# A nanobody against the helical face of NPr

The target was NPr from Brenneria roseae, a small phosphocarrier protein of the HPr family. The site lay across two of its helices and the neighboring loops, with a hydrophobic patch bordered by charged side chains.

Target sequence: MLKEKITVRNKNGLHARPATILAKLSRRYQSKIELVYKDKIIKVKGIVGILSAGISGGSTLEVVCDGDDEQDAMCEIKALFASGFGEE

Starting nanobody: QVQLVQSGGGLVQAGGSLRLSCAASVRLSSFALIGWYRQAPGKQRELVADIFMSGFLIYADSGKGRFTISRDNAKNTVYLQMNRLKPEDTAVYYCHAYLRSDPSAEAWGQGTQVTVSS

Structure prediction before any mutation:
Amino acid sequence: MLKEKITVRNKNGLHARPATILAKLSRRYQSKIELVYKDKIIKVKGIVGILSAGISGGSTLEVVCDGDDEQDAMCEIKALFASGFGEE
Amino acid sequence: QVQLVQSGGGLVQAGGSLRLSCAASVRLSSFALIGWYRQAPGKQRELVADIFMSGFLIYADSGKGRFTISRDNAKNTVYLQMNRLKPEDTAVYYCHAYLRSDPSAEAWGQGTQVTVSS
């Protein structure tokens, strides 16, 4: 199991577009992938939980990956967040 | 130190096509993602397209349906095919990558001017 802190760099946070991207990327992996935000556990292989959490730009959260492909999953999810989902 | 060497670009009339190339000094599997950004004069740098190690693709809305990112792993090269170019696509285009080993470690190409005349 891998746990990493990340910052949401894009100004508008995890709205519909980045939530969809995150869910689609996450579904490519066998590992369980979750965000921990304000003590809530958010499953990211569907968009409902992500959108409901109200994750704003500049927020800090934790990514948790647990499974056989957890290292590859964490690597790509960290890169996705680092890119700001291609948004400002 | 990773190097991204860009080629392609130049002057083209509206409606034309260009293909940008970005050759990496390392295997493409060294990157968590690699892709293209652009910066028009007086504007902030913006994403054009990304390709992830897994093959997952992201396109910005501005070029969606007109631009295609692809890669050739044997040549350590990433391409951006740009079709139906518009004057608003005029910008400096940058190849960009995040390393798998450290996503805070990024590499940038030197930039390639694309100018689309009306």

Residues are numbered sequentially along each chain, without an antibody numbering scheme. Every structure and every effect on binding described here was computed, not measured.

In the starting model, the nanobody's CDR2 bridged the two helices, touching the target's I21, K24, L25 and R28 on one and D72, E76 and L80 on the other. CDR1 and CDR3 lay along the second helix, and the framework reached the target's G86 and E88. Each variant was compared with the baseline, the best design up to that point. All substitutions were in the nanobody.

## The three CDRs across the helices

The first variant combined L33->P in CDR1 with I58->R in CDR2, replacing side chains that lay against the target's A79 and I21, respectively. It was a far poorer predicted binder. The nanobody shifted to another pose, with P33 making no lasting contact and R58 only grazing the target's R28, Q30 and D69. Removing two hydrophobic contacts probably undid the original fit, although the blame could not be divided.

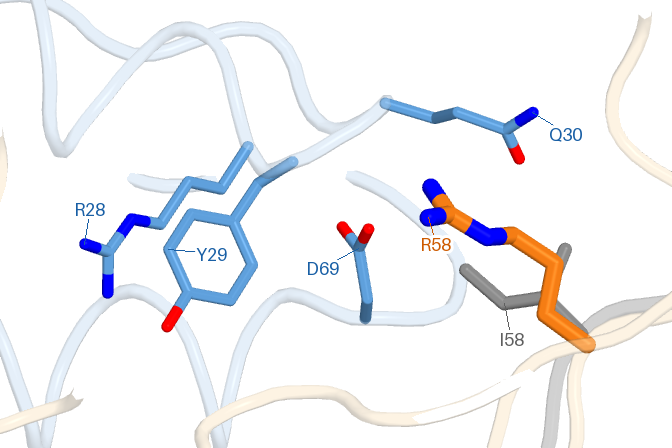
I58->R with the old binder laid onto the new pose, showing the old side chain in gray, the new one in orange and target R28, Y29, Q30 and D69 in blue. The close-ups each come from a single predicted structure, whose polar contacts are dashed; the discussion ignores those that don't recur across predictions.

F56->W enlarged the CDR2 ring that rested on the target's I21, K24, L25 and R28. This, too, gave a much poorer predicted binder. Tryptophan touched the same residues, and the nanobody's P103 even picked up the target's C75. The contacts did not explain the loss, though the larger ring may have fitted awkwardly.

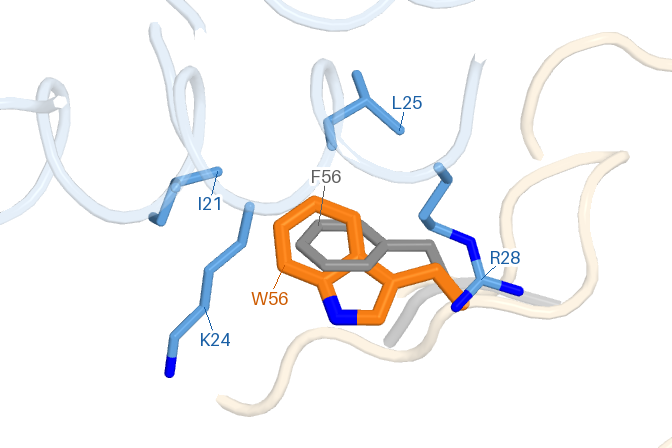
F56->W beside target I21, K24, L25 and R28.

In CDR3, Y98->W replaced a tyrosine that leaned on the target's A82 and S83 and hydrogen-bonded to the A82 backbone. The variant was a poorer predicted binder. W98 kept its packing on A82 but lost S83 and the hydrogen bond, suggesting that an aromatic ring was not enough without a well-placed hydroxyl.

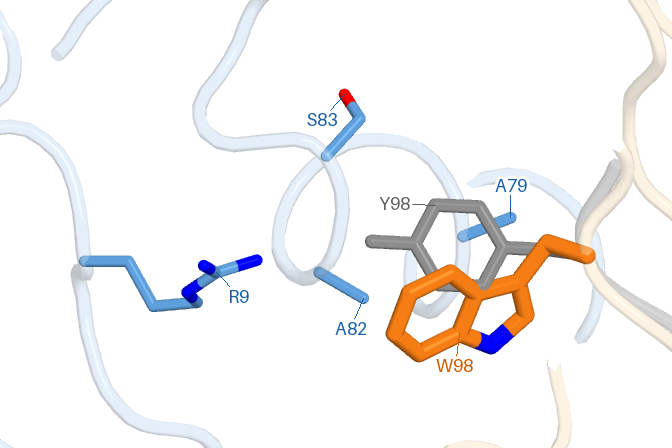
Y98->W with target R9, A79, A82 and S83.

Further along CDR3, P103->K exchanged a proline that touched the target's K78. The result was neither a better nor a poorer predicted binder to any clear degree, and it was not carried forward. K103 found no stable partner, so the proline's contact had probably been worth little.

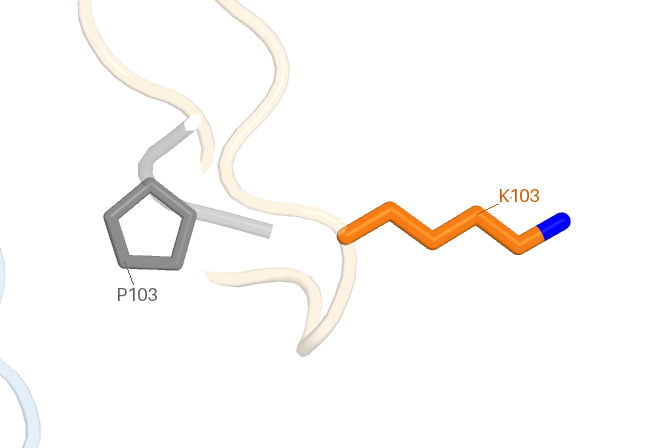
P103->K with the old binder laid onto the new pose and no target residue near enough to draw.

L33->V shortened the side chain over the target's A79 and made a poorer predicted binder. Valine still touched A79, and the nanobody's M53 gained the target's C75. A short, branched side chain may have filled the space less well.

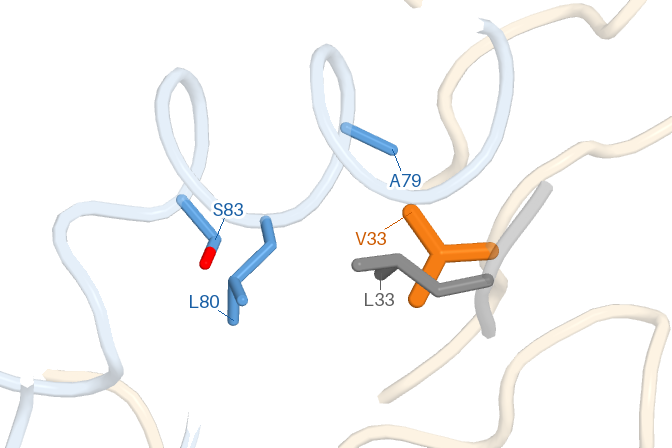
L33->V near target A79, L80 and S83.

I58->T and Y98->S together put small polar residues where the nanobody had met the target's I21, A82 and S83. A poorer predicted binder resulted. T58 only brushed I21, while S98 skimmed A79 and lacked the bond to A82. New contacts elsewhere, with the target's L25, C75 and A79, apparently did not compensate.

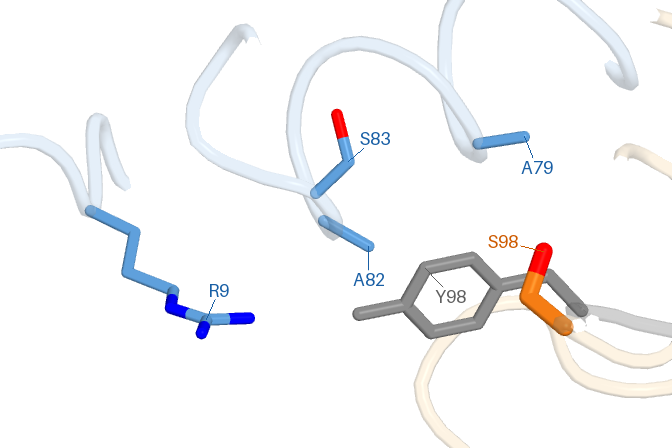
Y98->S with target R9, A79, A82 and S83.

Y98->R with P103->V changed the CDR3 residues that touched the target's A82, S83 and K78. The pair made a far poorer predicted binder, for which no reliable pose emerged. Losing the tyrosine was a plausible cause, but valine's share was unknown.

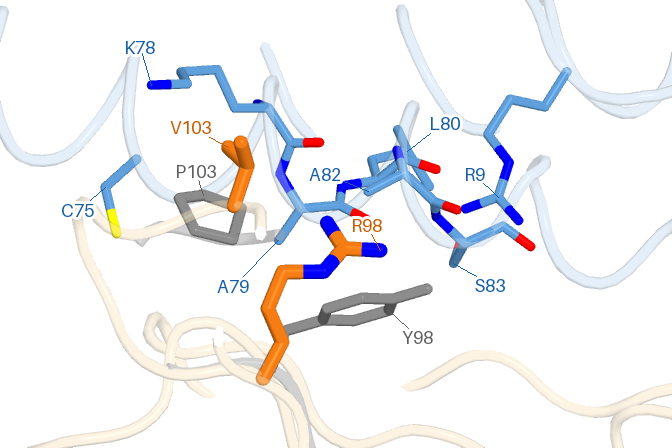
Y98->R and P103->V laid onto the earlier design's pose, with target residues including R9, K78, A82 and S83.

## CDR1 and the CDR2 turn

A32->L enlarged a CDR1 residue at the very edge of contact with the target's C75, E76 and A79. The variant was a much poorer predicted binder and could not be placed with confidence. There may have been too little room for leucine between the loop and the helix.

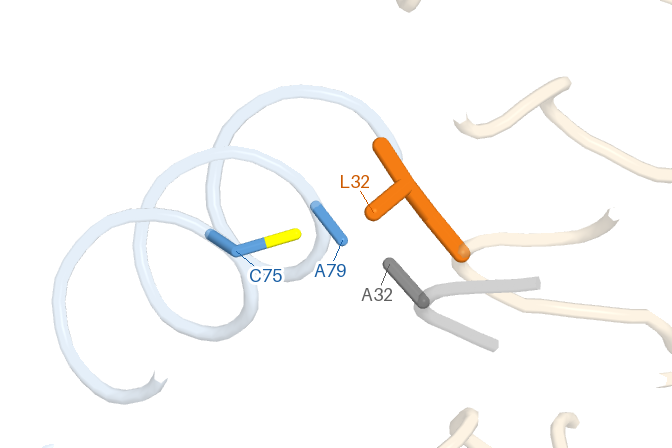
A32->L beside target C75 and A79.

Next door, L33->R put a long, charged side chain in place of the leucine on the target's A79. It yielded a poorer predicted binder. Arginine still lay against A79 but formed no salt bridge, so its charge probably went uncompensated on a largely nonpolar surface.

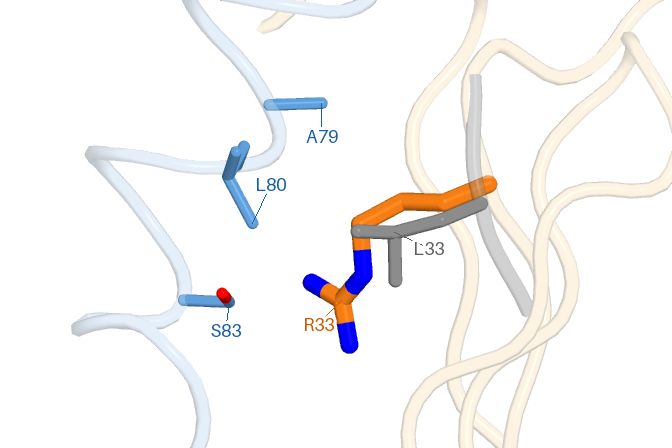
L33->R near target A79, L80 and S83.

G55->Y added a ring to the CDR2 turn, where glycine had only grazed the target's R28. This was a far poorer predicted binder, with no trustworthy pose. Glycine permits backbone angles that other residues resist, and the turn may have needed either that freedom or the empty space.

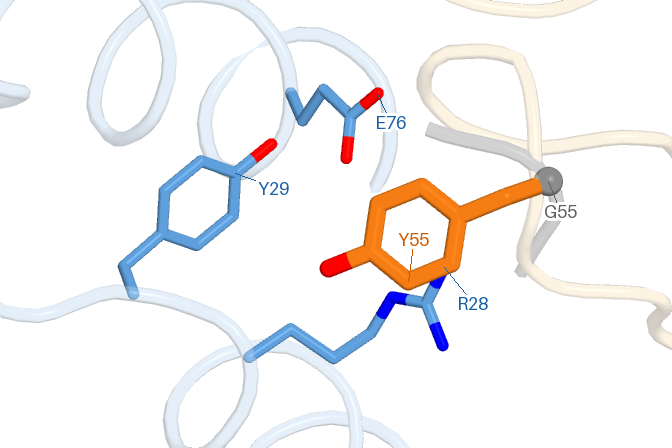
G55->Y laid onto the earlier design's pose, with target R28, Y29 and E76.

L33->Y and P103->L replaced the residues touching the target's A79 and K78, respectively. Together they gave a poorer predicted binder. L103 retained K78, but Y33 moved to S83, and the nanobody's Y98 lost its hydrogen bond and its packing on A82 and S83. Its F52 gained the target's A79 and its Y59 made a backbone hydrogen bond to the target's R17, evidently without making up the difference.

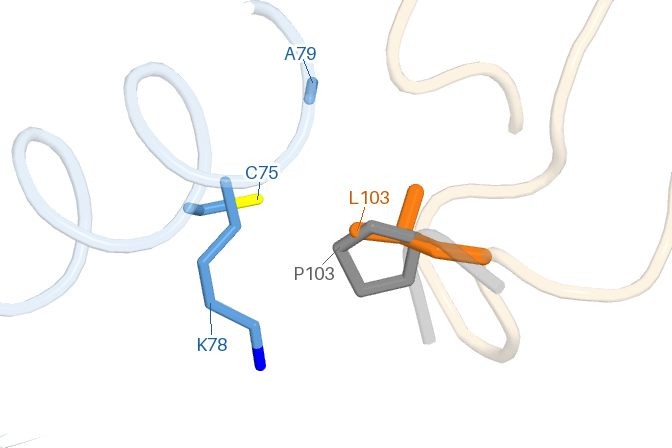
P103->L with target C75, K78 and A79.

L33->Y was then tried alone, again in place of the leucine on the target's A79. It was also a poorer predicted binder. Y33 settled on S83, F52 gained A79, and Y98 lost the same contacts as before. The new tyrosine was therefore sufficient for that rearrangement, probably by crowding Y98 off the helix.

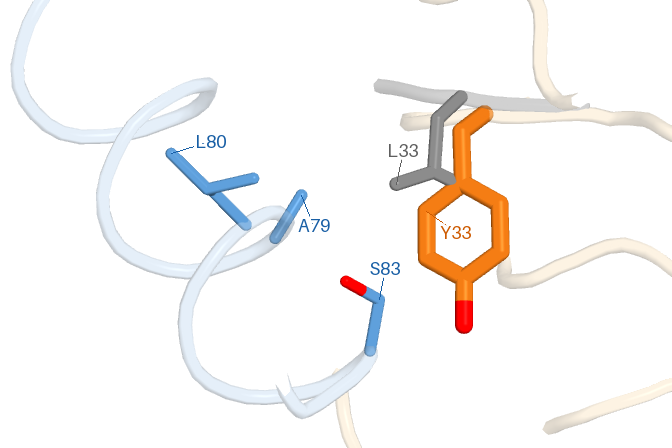
L33->Y near target A79, L80 and S83.

Back in the turn, S54->R was paired with G55->W. The serine had hydrogen-bonded to the target's R28 and E76 through both backbone and side chain, while the glycine sat just within reach of R28. The outcome was a far poorer predicted binder without a dependable pose. Bulk at position 55 was again suspect, but so was the loss of the serine hydroxyl.

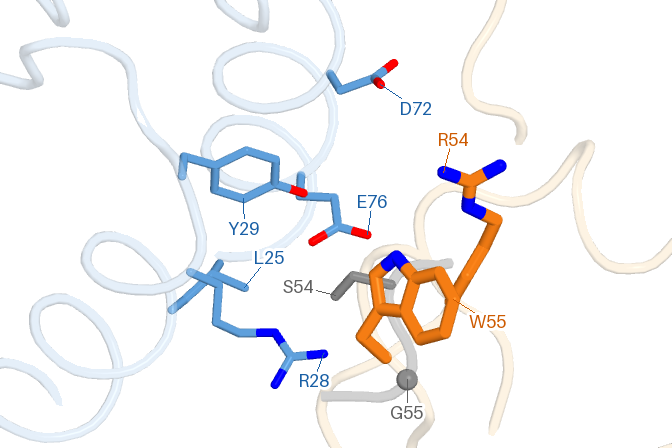
S54->R and G55->W laid onto the earlier design's pose, with target residues including R28, Y29 and E76.

## The hydrophobic patch and its rim

A32->S and I58->L were conservative substitutions, one at the fringe of the target's C75, E76 and A79, the other on its I21. They produced a poorer predicted binder. Both new residues kept the old partners, so the contacts offered no explanation.

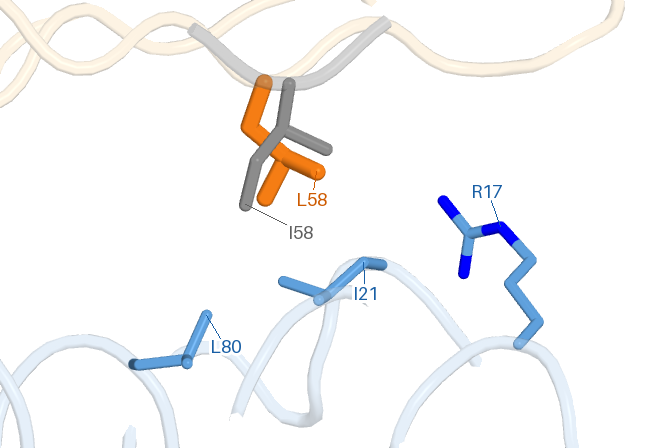
I58->L with target R17, I21 and L80.

F52->S removed a CDR2 ring from the target's E76 and L80, while R100->Y replaced the CDR3 arginine that touched its C75 and formed a salt bridge with its D72. This combination was a much poorer predicted binder. In a changed pose, S52 hydrogen-bonded to E76, and Y100 lay on the target's I21, F85 and G86, with backbone-mediated hydrogen bonds to R17, F85 and G86. The nanobody had probably lost too much of what held it in register.

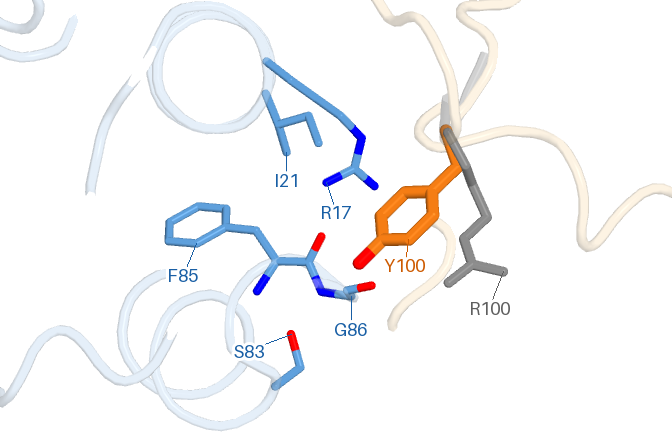
R100->Y with the old binder laid onto the new pose, showing target R17, I21, S83, F85 and G86.

I58->F and Y98->F placed phenylalanines at the positions facing the target's I21 and its A82 and S83. The variant was a poorer predicted binder. Packing actually spread, with F58 adding the target's R17, F98 adding A79, and further gains elsewhere. However, F98 could not hydrogen-bond to A82, a plausible cost that could not be separated from the change at position 58.

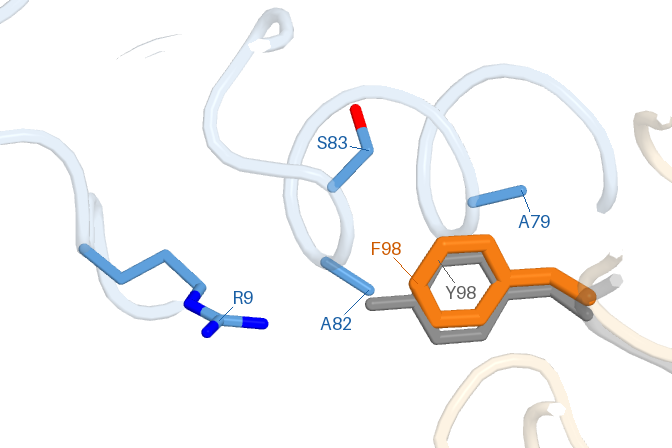
Y98->F with target R9, A79, A82 and S83.

F52->M replaced the ring on the target's E76 and L80 with a flexible chain. It was a better predicted binder and became the baseline. M52 kept E76 and traded L80 for L25 on the other helix, while the neighboring M53 gained the target's C75. Contacts with L25 and C75 had also appeared in poorer variants, so the benefit more likely came from how methionine fitted between the helices.

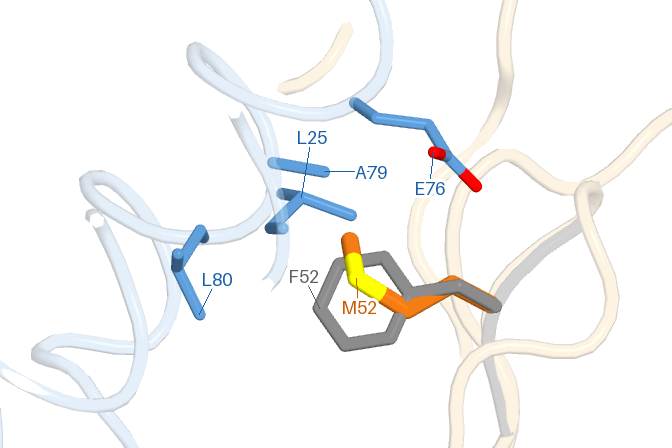
F52->M among target L25, E76, A79 and L80.

On that background, L33->M and P103->L changed the residues on the target's A79 and K78. The pair gave a better predicted binder and was carried forward. M33 spanned A79, L80 and S83, L103 covered K78 and A79, and M52 regained L80. Slim and uncharged, methionine seemed able to extend along the helix without displacing Y98. Neither substitution was tested alone, so the credit stayed shared.

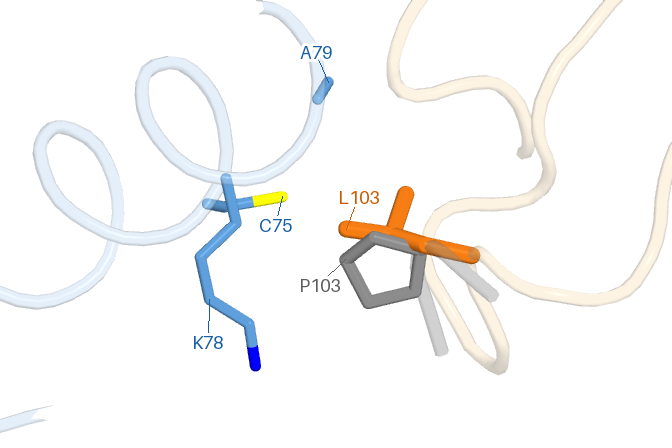
P103->L beside target C75, K78 and A79.

E106->T removed a negative charge from a CDR3 position with no persistent target contact. This variant was a better predicted binder and became the baseline. T106 made no regular contact either, leaving the gain unexplained. An effect on loop shape, or less repulsion from the target's acidic residues, was possible.

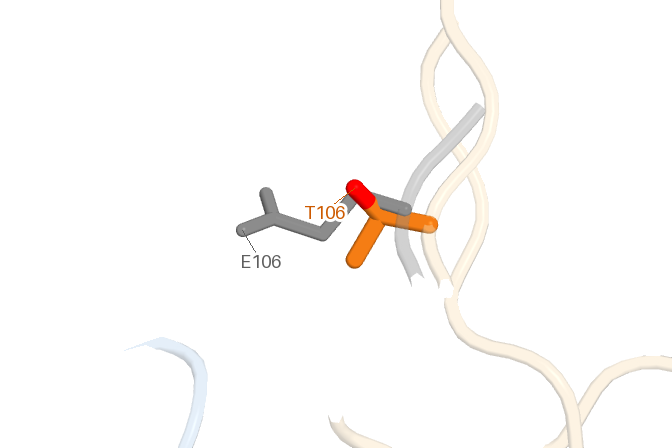
E106->T, with no target residue close enough to draw.

## The interface as a whole

The best design carried L33->M, F52->M, P103->L and E106->T. It was a far better predicted binder than the starting nanobody, and its interface was modelled with confidence.

Final nanobody: QVQLVQSGGGLVQAGGSLRLSCAASVRLSSFAMIGWYRQAPGKQRELVADIMMSGFLIYADSGKGRFTISRDNAKNTVYLQMNRLKPEDTAVYYCHAYLRSDLSATAWGQGTQVTVSS

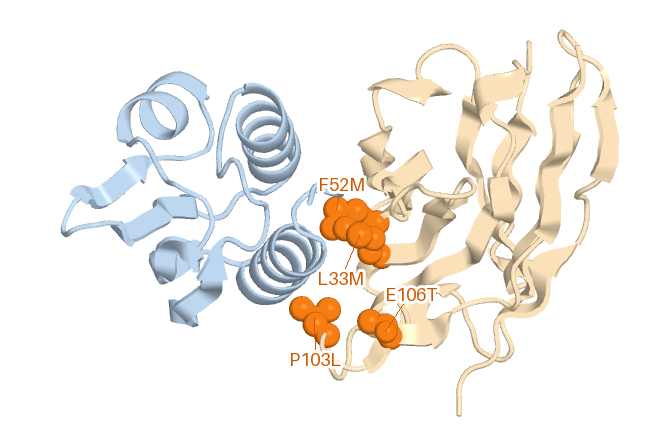
The whole final complex, with the target in pale blue, the binder in pale orange and side chains that differ from the start as orange spheres.

Against this face of NPr, the predictions favored flexible hydrophobic side chains in the center: methionine at nanobody position 52 over the target's L25, E76 and L80, and methionine at 33 over its A79, L80 and S83, accompanied by leucine at 103 on its K78 and A79. The nanobody's F56 on the target's K24, L25 and R28, and its I58 on I21, were best left alone, although position 58 was only changed alongside others.

Around that center, the favored design kept its polar anchors, with the nanobody's S54 bonded to the target's R28 and E76, the M53 backbone to E76, Y98 to the A82 backbone and R100 to D72. Of these, the tyrosine had the most direct support. Away from the contacts, threonine was preferred to glutamate at 106.

The predictions disfavored bulky residues at nanobody positions 32 and 55, tryptophan at 56 or 98, and a shorter, charged or aromatic side chain at 33. Extra contacts did not make a better predicted binder when they came at the expense of the polar anchors.